Client: The target is a sigma 54-family Nif-specific regulatory protein from Desulfotignum, possibly a single domain of it: MAHQLTSITGIVIPASWDTSGAILGSAIVTFDEDIVTVADTRAGRLLLQHLRKTVTVRGTLTTGTGSKTIEVLDFHLSNPGDAA

The starting binder is an antibody Fv: VH: DVQLQESGPSLVKPSQTLSLTCSVTGDSDIPNHFSWIRKFPGNRLEYMGFVLESGSTNYNPSLKSRISITRDTSKNQYYLDLNSVTTEDTATYYCANSGFDYWGQGTLVTVSA VL: DIVLTQSPATLSVTPGNSVSLSCRASQSVKNELHWYQQKSHESPRLLIKYTSERASGIPSRFSGSGSGTDFTLSINSVETEDFGMYFCQQIGTSPWTFGGGTKLEIK

In silico complex, binder last:
Amino acid sequence: MAHQLTSITGIVIPASWDTSGAILGSAIVTFDEDIVTVADTRAGRLLLQHLRKTVTVRGTLTTGTGSKTIEVLDFHLSNPGDAA
Amino acid sequence: DVQLQESGPSLVKPSQTLSLTCSVTGDSDIPNHFSWIRKFPGNRLEYMGFVLESGSTNYNPSLKSRISITRDTSKNQYYLDLNSVTTEDTATYYCANSGFDYWGQGTLVTVSA
Amino acid sequence: DIVLTQSPATLSVTPGNSVSLSCRASQSVKNELHWYQQKSHESPRLLIKYTSERASGIPSRFSGSGSGTDFTLSINSVETEDFGMYFCQQIGTSPWTFGGGTKLEIK
């Protein structure tokens, strides 16, 4: 399926946990205070290394019942000096 | 580390379908989505498209009637099919990861009668 | 499609001197621009990502700057291994596009 890319910018927060309390997944809190869940893919899991950082994430957005989820193509830290 | 390698025929006749495979090996946390890029004679690069882990694709509109990018995640292989080729499709074909820091070595495909 | 115009097409330089390569976009790509080096018979090598961030393992003599539509790759004290083709790529708007390249050659 061909999809258009969507870009969102916000802060990475924890959003799901396993039964032991370890963080499994993340979400992006946009500056408008929307919460966009990060889809559970290898690309999305890389955001767990950037908790509390501001990122711009590109990917495909889906809207479920009362929720938004992004399947990450890539992301970039919003502060160029902190990149890597 | 990750290695990418393109494979497929080096010669394809006009009107046929060009089919290539990108094989990805190595142990890495890099995203499971990959792009195809080609380089024409004369050093012109063209981005062709990508496929995401889910199978979702994004194609260059100039190719969208002829291109198909698919994947087999169990084999860690990514496939390019380009239909109805002409001599203008003669190029070196590369696969690359989404960050473009890993590229295959490239495979030259010549379209000739 | 966003057109990237690279200039000059060919740049002749004596090793040890510094150079700047230009890439201009037909519309804004914000900071979403990468630079590559490609030598004969090799795959492209990512040098600079997102305008100014050096890729892993890239020497500090390479630097990038710019924003929007006007971007520059700078090479301080060019070394003999730096000769080859240089391409810019925008990833701000699909479809992603490349510039036509600048050939860096020995003077």

Where does it sit?

Consultant: It lies across target strands carrying L5, R58, T60, E71, L73 and H76, and reaches R42 and A43 on a helix. Binder residues take H: for the heavy chain or L: for the light, numbered sequentially along each, while target residues have no prefix. All structures and outcomes here are computed, and none is measured. Each mutant is compared with the parent, the best design so far.

Client: What happens with H:L52V and L:S52A?

Consultant: Computed binding goes down. H:L52, in CDR-H2, rests against T60, E71 and L73, whereas L:S52 has no lasting target contact. The mutant cannot be placed reliably. Valine may be too short for that patch, though the substitutions are not separated.

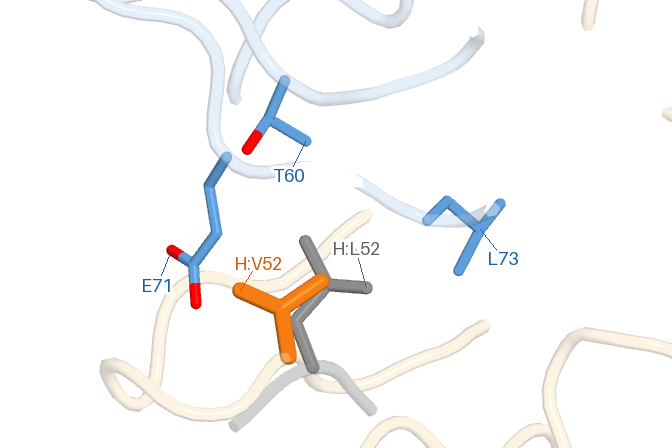
H:L52V beside T60, E71 and L73, with the old side chain gray, the new one orange and target residues blue. In every panel, a dashed line is a polar contact in that particular model; a bond that most other predictions lack is treated as absent in the text.

Client: And H:H33S?

Consultant: Computed binding goes up, making this the parent. The CDR-H1 histidine lies against L73 and hydrogen-bonds to its backbone, while serine only grazes V72 and L73. H:N32 also stops packing against R42. Lost contacts do not explain a gain, but the ring may be a tight fit here.

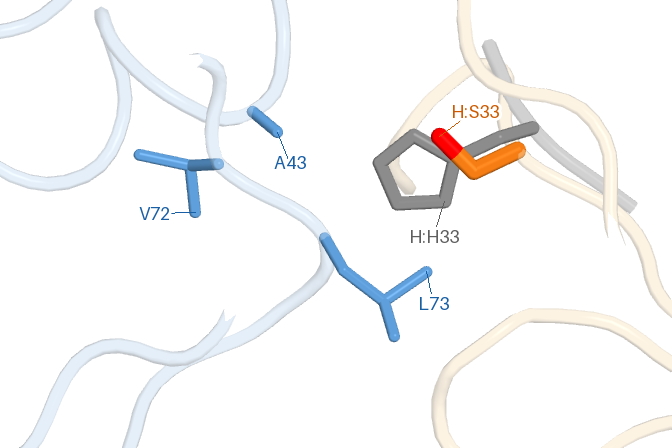
H:H33S with target A43, V72 and L73.

Client: How about H:L52R, H:E53V and H:N58D together?

Consultant: They bring computed binding down, and the complex is too uncertain to interpret. In the parent's CDR-H2, H:L52 covers L73, H:E53 touches T41 and hydrogen-bonds to the R42 backbone, and H:N58 skims target H3, Q4 and L5. Putting a charge against L73 could be costly, as could losing the glutamate.

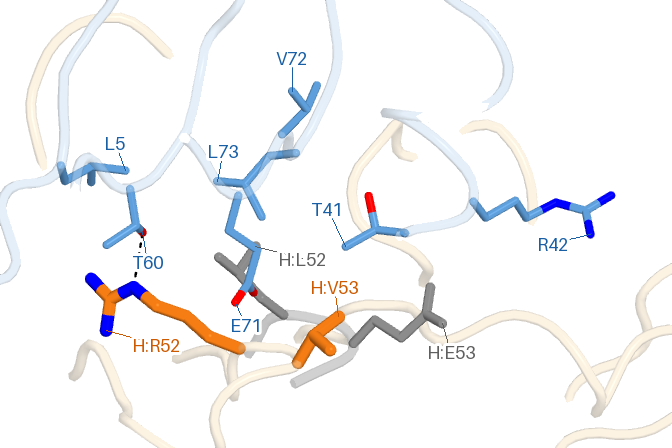
H:L52R and H:E53V amid L5, T41, R42, T60, E71, V72 and L73.

Client: What does H:E53T do?

Consultant: Computed binding goes down sharply, with no dependable placement on the target. Threonine is shorter than glutamate and uncharged, so it probably cannot keep the contact with T41 and the hydrogen bond to the R42 backbone.

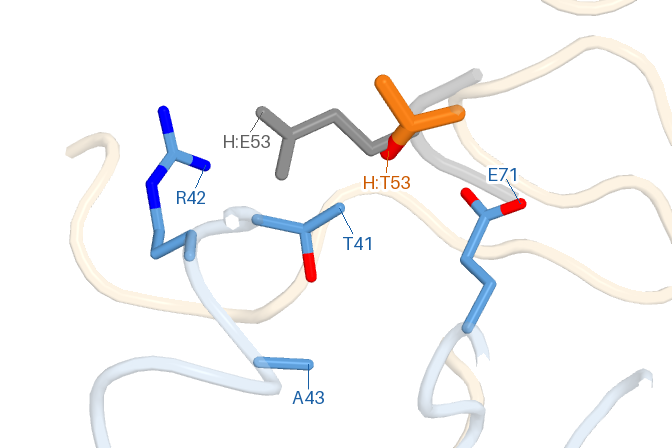
H:E53T near T41, R42, A43 and E71.

Client: And H:N32G?

Consultant: Computed binding holds about level, so the parent stays. This CDR-H1 asparagine hydrogen-bonds to R42, and glycine makes no persistent contact. Meanwhile H:E53 gains packing against R42 and a hydrogen bond to the A43 backbone, which may compensate.

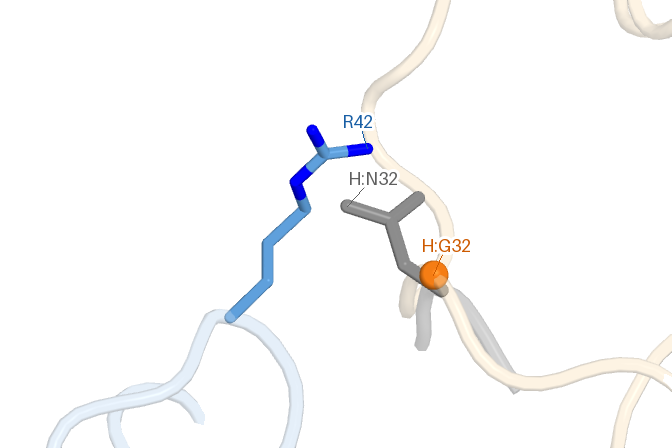
H:N32G next to target R42.

Client: What about L:E32P?

Consultant: There is little change in computed binding, and it is not kept. The CDR-L1 glutamate only brushes T56 and H76, and proline only brushes R58. One marginal contact seems to replace another.

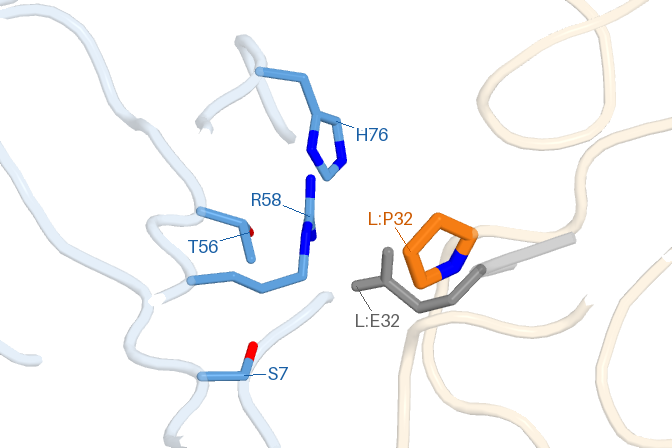
L:E32P with S7, T56, R58 and H76.

Client: How do H:E53W and H:S98A fare?

Consultant: Computed binding goes far down, and the mutant's position is unresolved. Tryptophan puts a bulky ring where glutamate meets T41 and R42. In CDR-H3, H:S98 sits against L73 and hydrogen-bonds to its backbone, and alanine lacks its hydroxyl. Either loss could matter.

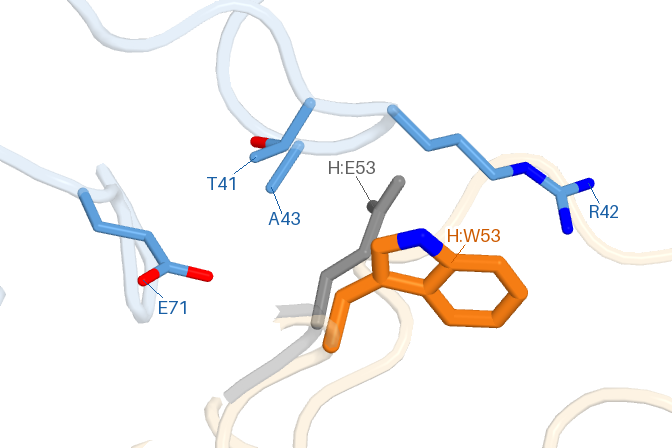
H:E53W near T41, R42, A43 and E71.

Client: And H:S28L with H:L52F?

Consultant: Down goes computed binding. H:L28, in CDR-H1, makes a backbone hydrogen bond to R42, which the serine hardly reaches. H:F52 adds V72 to the leucine's contacts, and H:N32 regains packing against R42. These additions do not explain the decline, so more contact need not mean a better fit.

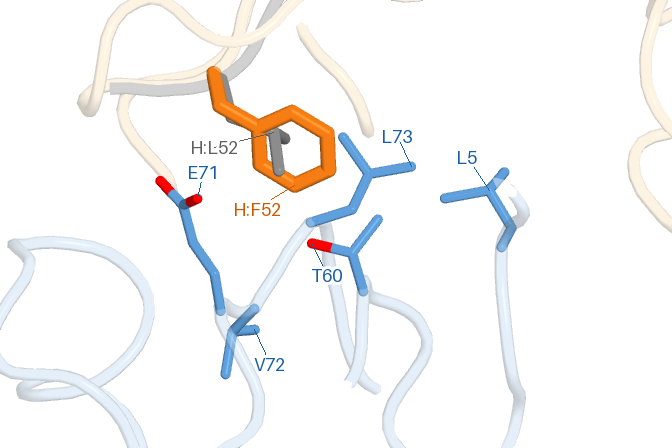
H:L52F with L5, T60, E71, V72 and L73.

Client: What comes of H:N58Y and H:G99N?

Consultant: Computed binding goes up a great deal, and both enter the parent. Where asparagine only skims the target, H:Y58 settles against L5. H:N99, in CDR-H3, lightly touches D74, where glycine has no stable contact, and H:S56 gains a hydrogen bond to T60. An aromatic ring covering a leucine is a plausible cause, although neither substitution appears alone.

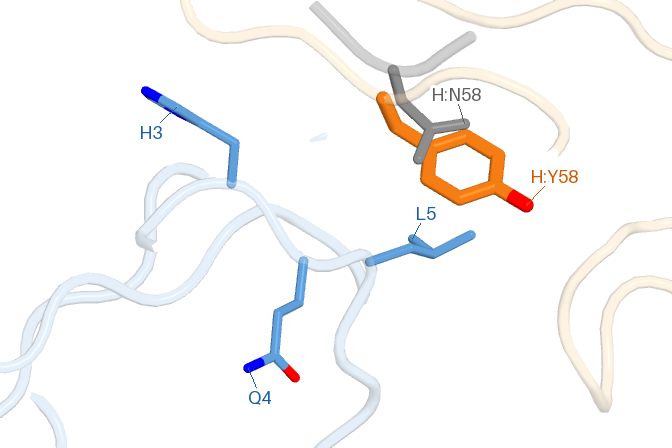
H:N58Y beside target H3, Q4 and L5.

Client: What about H:E53L?

Consultant: It sends computed binding steeply down. In this parent, glutamate touches T41, hydrogen-bonds to the R42 backbone and uses its own backbone to bond to E71. Leucine keeps only a faint contact with E71, and the H:S56 bond to T60 disappears. Together with the threonine result, this suggests the site needs both reach and a polar tip.

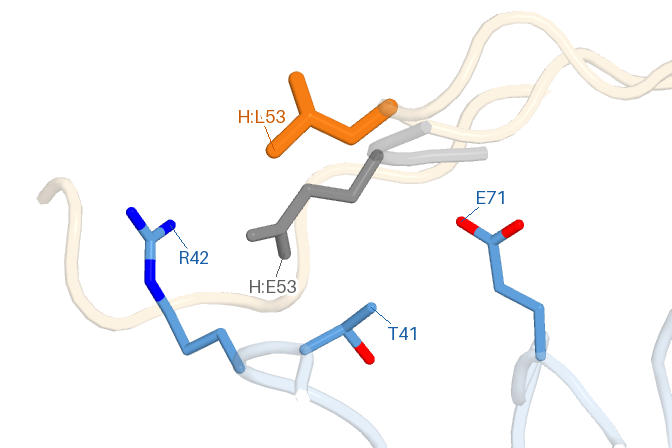
H:E53L with T41, R42 and E71.

Client: And L:E32L?

Consultant: Computed binding scarcely moves, and the parent stands. Here the glutamate forms a salt bridge with R58 and a hydrogen bond to H76, while leucine just grazes both. Such polar contacts may gain little over contact with water, which also fits the tolerance of proline.

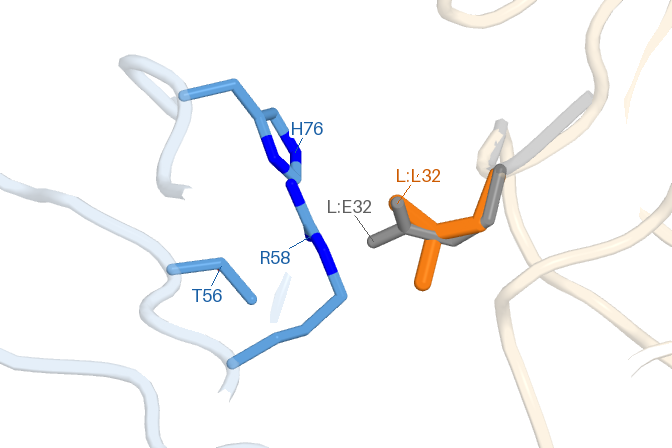
L:E32L with T56, R58 and H76.

Client: What happens with H:S33K, H:S54F and H:S56R?

Consultant: Computed binding goes down heavily, and no trustworthy complex emerges. H:S33 sits near V72 and L73. In CDR-H2, H:S54 hydrogen-bonds to E71, and H:S56 to target H3 and T60. Replacing these small hydroxyl side chains with large ones probably crowds the interface and breaks those bonds, but their separate effects are unknown.

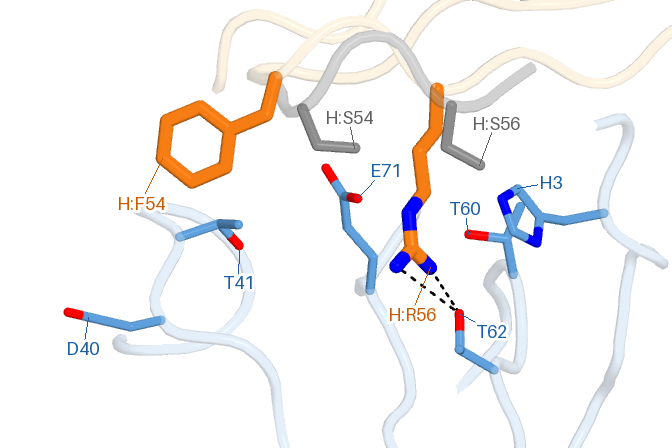
H:S56R and H:S54F among target H3, D40, T41, T60, T62 and E71.

Client: How does L:S94Y do?

Consultant: With this one, computed binding goes down. Serine and tyrosine both meet L5 from CDR-L3, but the mutant loses the L:W96 contact with L5 and the H:S56 bond to T60. The larger ring may push its neighbors out of place.

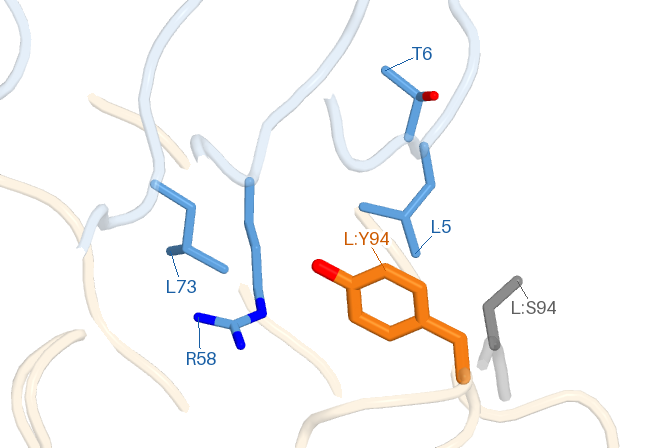
L:S94Y near L5, T6, R58 and L73.

Client: And H:L52F with L:I91V?

Consultant: The pair takes computed binding a long way down. H:F52 again adds V72, and L:V91, in CDR-L3, stays against R58 as isoleucine does. However, H:N32 loses its hydrogen bond to R42, and the backbones of H:E53 and H:S54 lose theirs to E71. The phenylalanine may displace CDR-H2, though it is never tested alone.

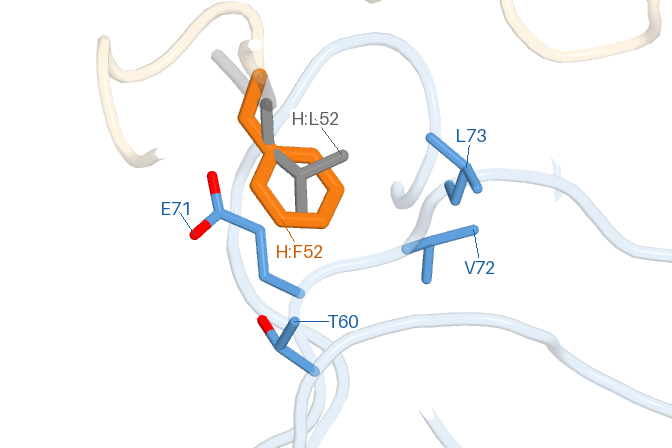
H:L52F with T60, E71, V72 and L73.

Client: What about L:S94G and L:W96Y?

Consultant: Up goes computed binding, and this becomes the parent. Glycine eases away from L5, while L:Y96 keeps the tryptophan's contacts with L5 and L73 and adds R58. Tyrosine can cover leucines while offering arginine a ring face and a hydroxyl, and glycine may give it room. The credit belongs to the pair.

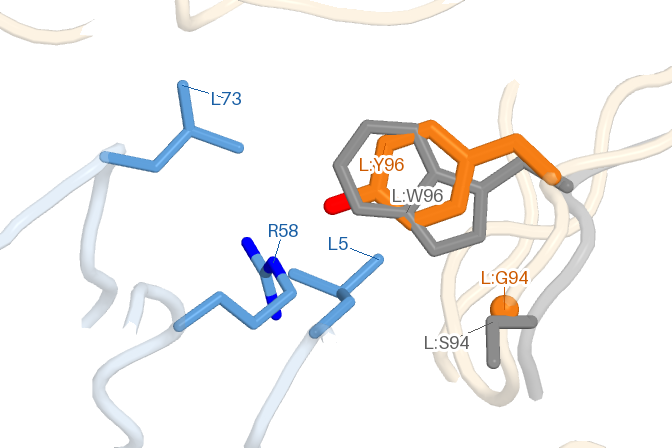
L:W96Y and L:S94G with L5, R58 and L73.

Client: And H:I30A, H:P31E and L:G92D?

Consultant: Computed binding goes up, and all three carry forward. In CDR-H1, H:A30 loses the isoleucine's backbone hydrogen bond to R42. H:E31 trades proline's contacts with A43 and L46 for such a bond, and H:D29 gains one too. H:N32 now meets A43 and the V72 backbone, while H:L52 leaves T60, and H:E53 leaves T41 and the R42 backbone.

In CDR-L3, where glycine has no consistent contact, L:D92 hydrogen-bonds to S7 both backbone to backbone and through a side chain. That new anchor, the rearrangement around R42, or both could account for the gain.

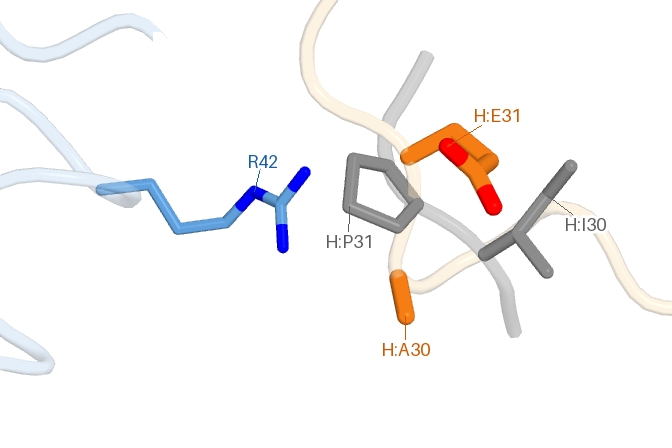
H:P31E and H:I30A near R42, with the old binder laid onto the new pose.

Client: What do H:D101E, L:I91V and L:T93Q do?

Consultant: They leave computed binding about where it is, and none is kept. Neither acid at H:101, in CDR-H3, engages the target, and L:V91 still meets R58. L:Q93 lies against T6 and hydrogen-bonds to it, where threonine only grazes L5, but this brings no evident net benefit.

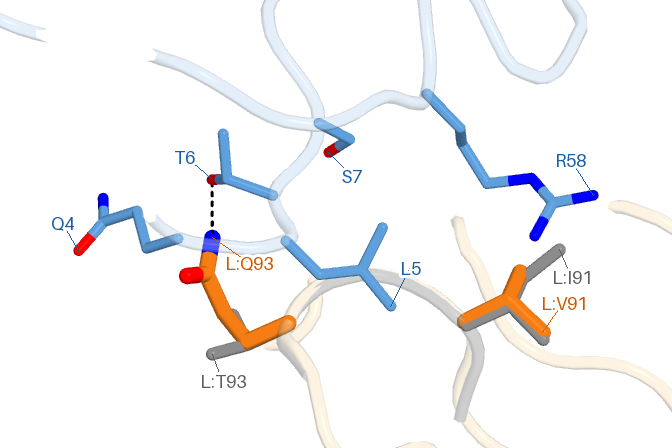
L:T93Q and L:I91V with Q4, L5, T6, S7 and R58.

Client: And H:L52A with L:D92L?

Consultant: Computed binding goes down. Alanine loses L73 and hardly reaches E71, while L:L92 keeps only the backbone bond to S7. H:E53 returns to T41 and the R42 backbone, but H:E31 loses its bond to R42, and H:N32 lets go of A43 and V72. Lost hydrophobic cover and a lost polar contact could both contribute.

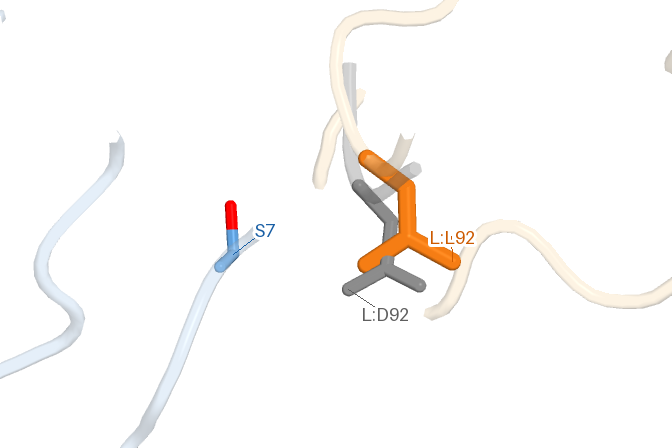
L:D92L next to target S7.

Client: Which design is best overall?

Consultant: The one carrying H:I30A, H:P31E, H:H33S, H:N58Y, H:G99N, L:G92D, L:S94G and L:W96Y. Its computed binding is far above that of the starting design, and its interface is predicted with confidence.

Its sequence is: VH: DVQLQESGPSLVKPSQTLSLTCSVTGDSDAENSFSWIRKFPGNRLEYMGFVLESGSTYYNPSLKSRISITRDTSKNQYYLDLNSVTTEDTATYYCANSNFDYWGQGTLVTVSA VL: DIVLTQSPATLSVTPGNSVSLSCRASQSVKNELHWYQQKSHESPRLLIKYTSERASGIPSRFSGSGSGTDFTLSINSVETEDFGMYFCQQIDTGPYTFGGGTKLEIK

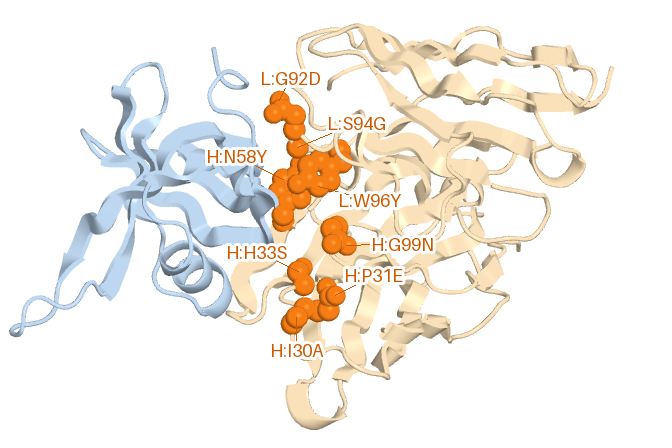
The final complex, with the target pale blue, the binder pale orange and side chains that differ from the start as orange spheres.

Client: So what does this target want from a binder?

Consultant: The predictions favor hydrophobic cover over L5 and L73, surrounded by polar contacts. Aromatic H:F50, H:Y58 and L:Y96 cover L5, with L:Y96 also hydrogen-bonding to R58. H:F50 and H:L52 cover L73. Every mutant replacing H:L52 fares worse, although each also carries other substitutions.

Around that center, they favor glutamate at H:53, which ends in a salt bridge with R42, and backbone hydrogen bonds from CDR-H1 to the same arginine. Serines at H:54 and H:56 bond to E71, H:S98 bonds to D74, and aspartate at L:92 pairs with S7. Small residues suit H:33 and L:94, while L:32 tolerates the replacements tried.

They argue against giving up H:E53, resizing H:L52, or putting bulk at L:94 or across the serines at H:33, H:54 and H:56. Added contacts alone do not assure better predicted binding, especially when neighboring hydrogen bonds are lost.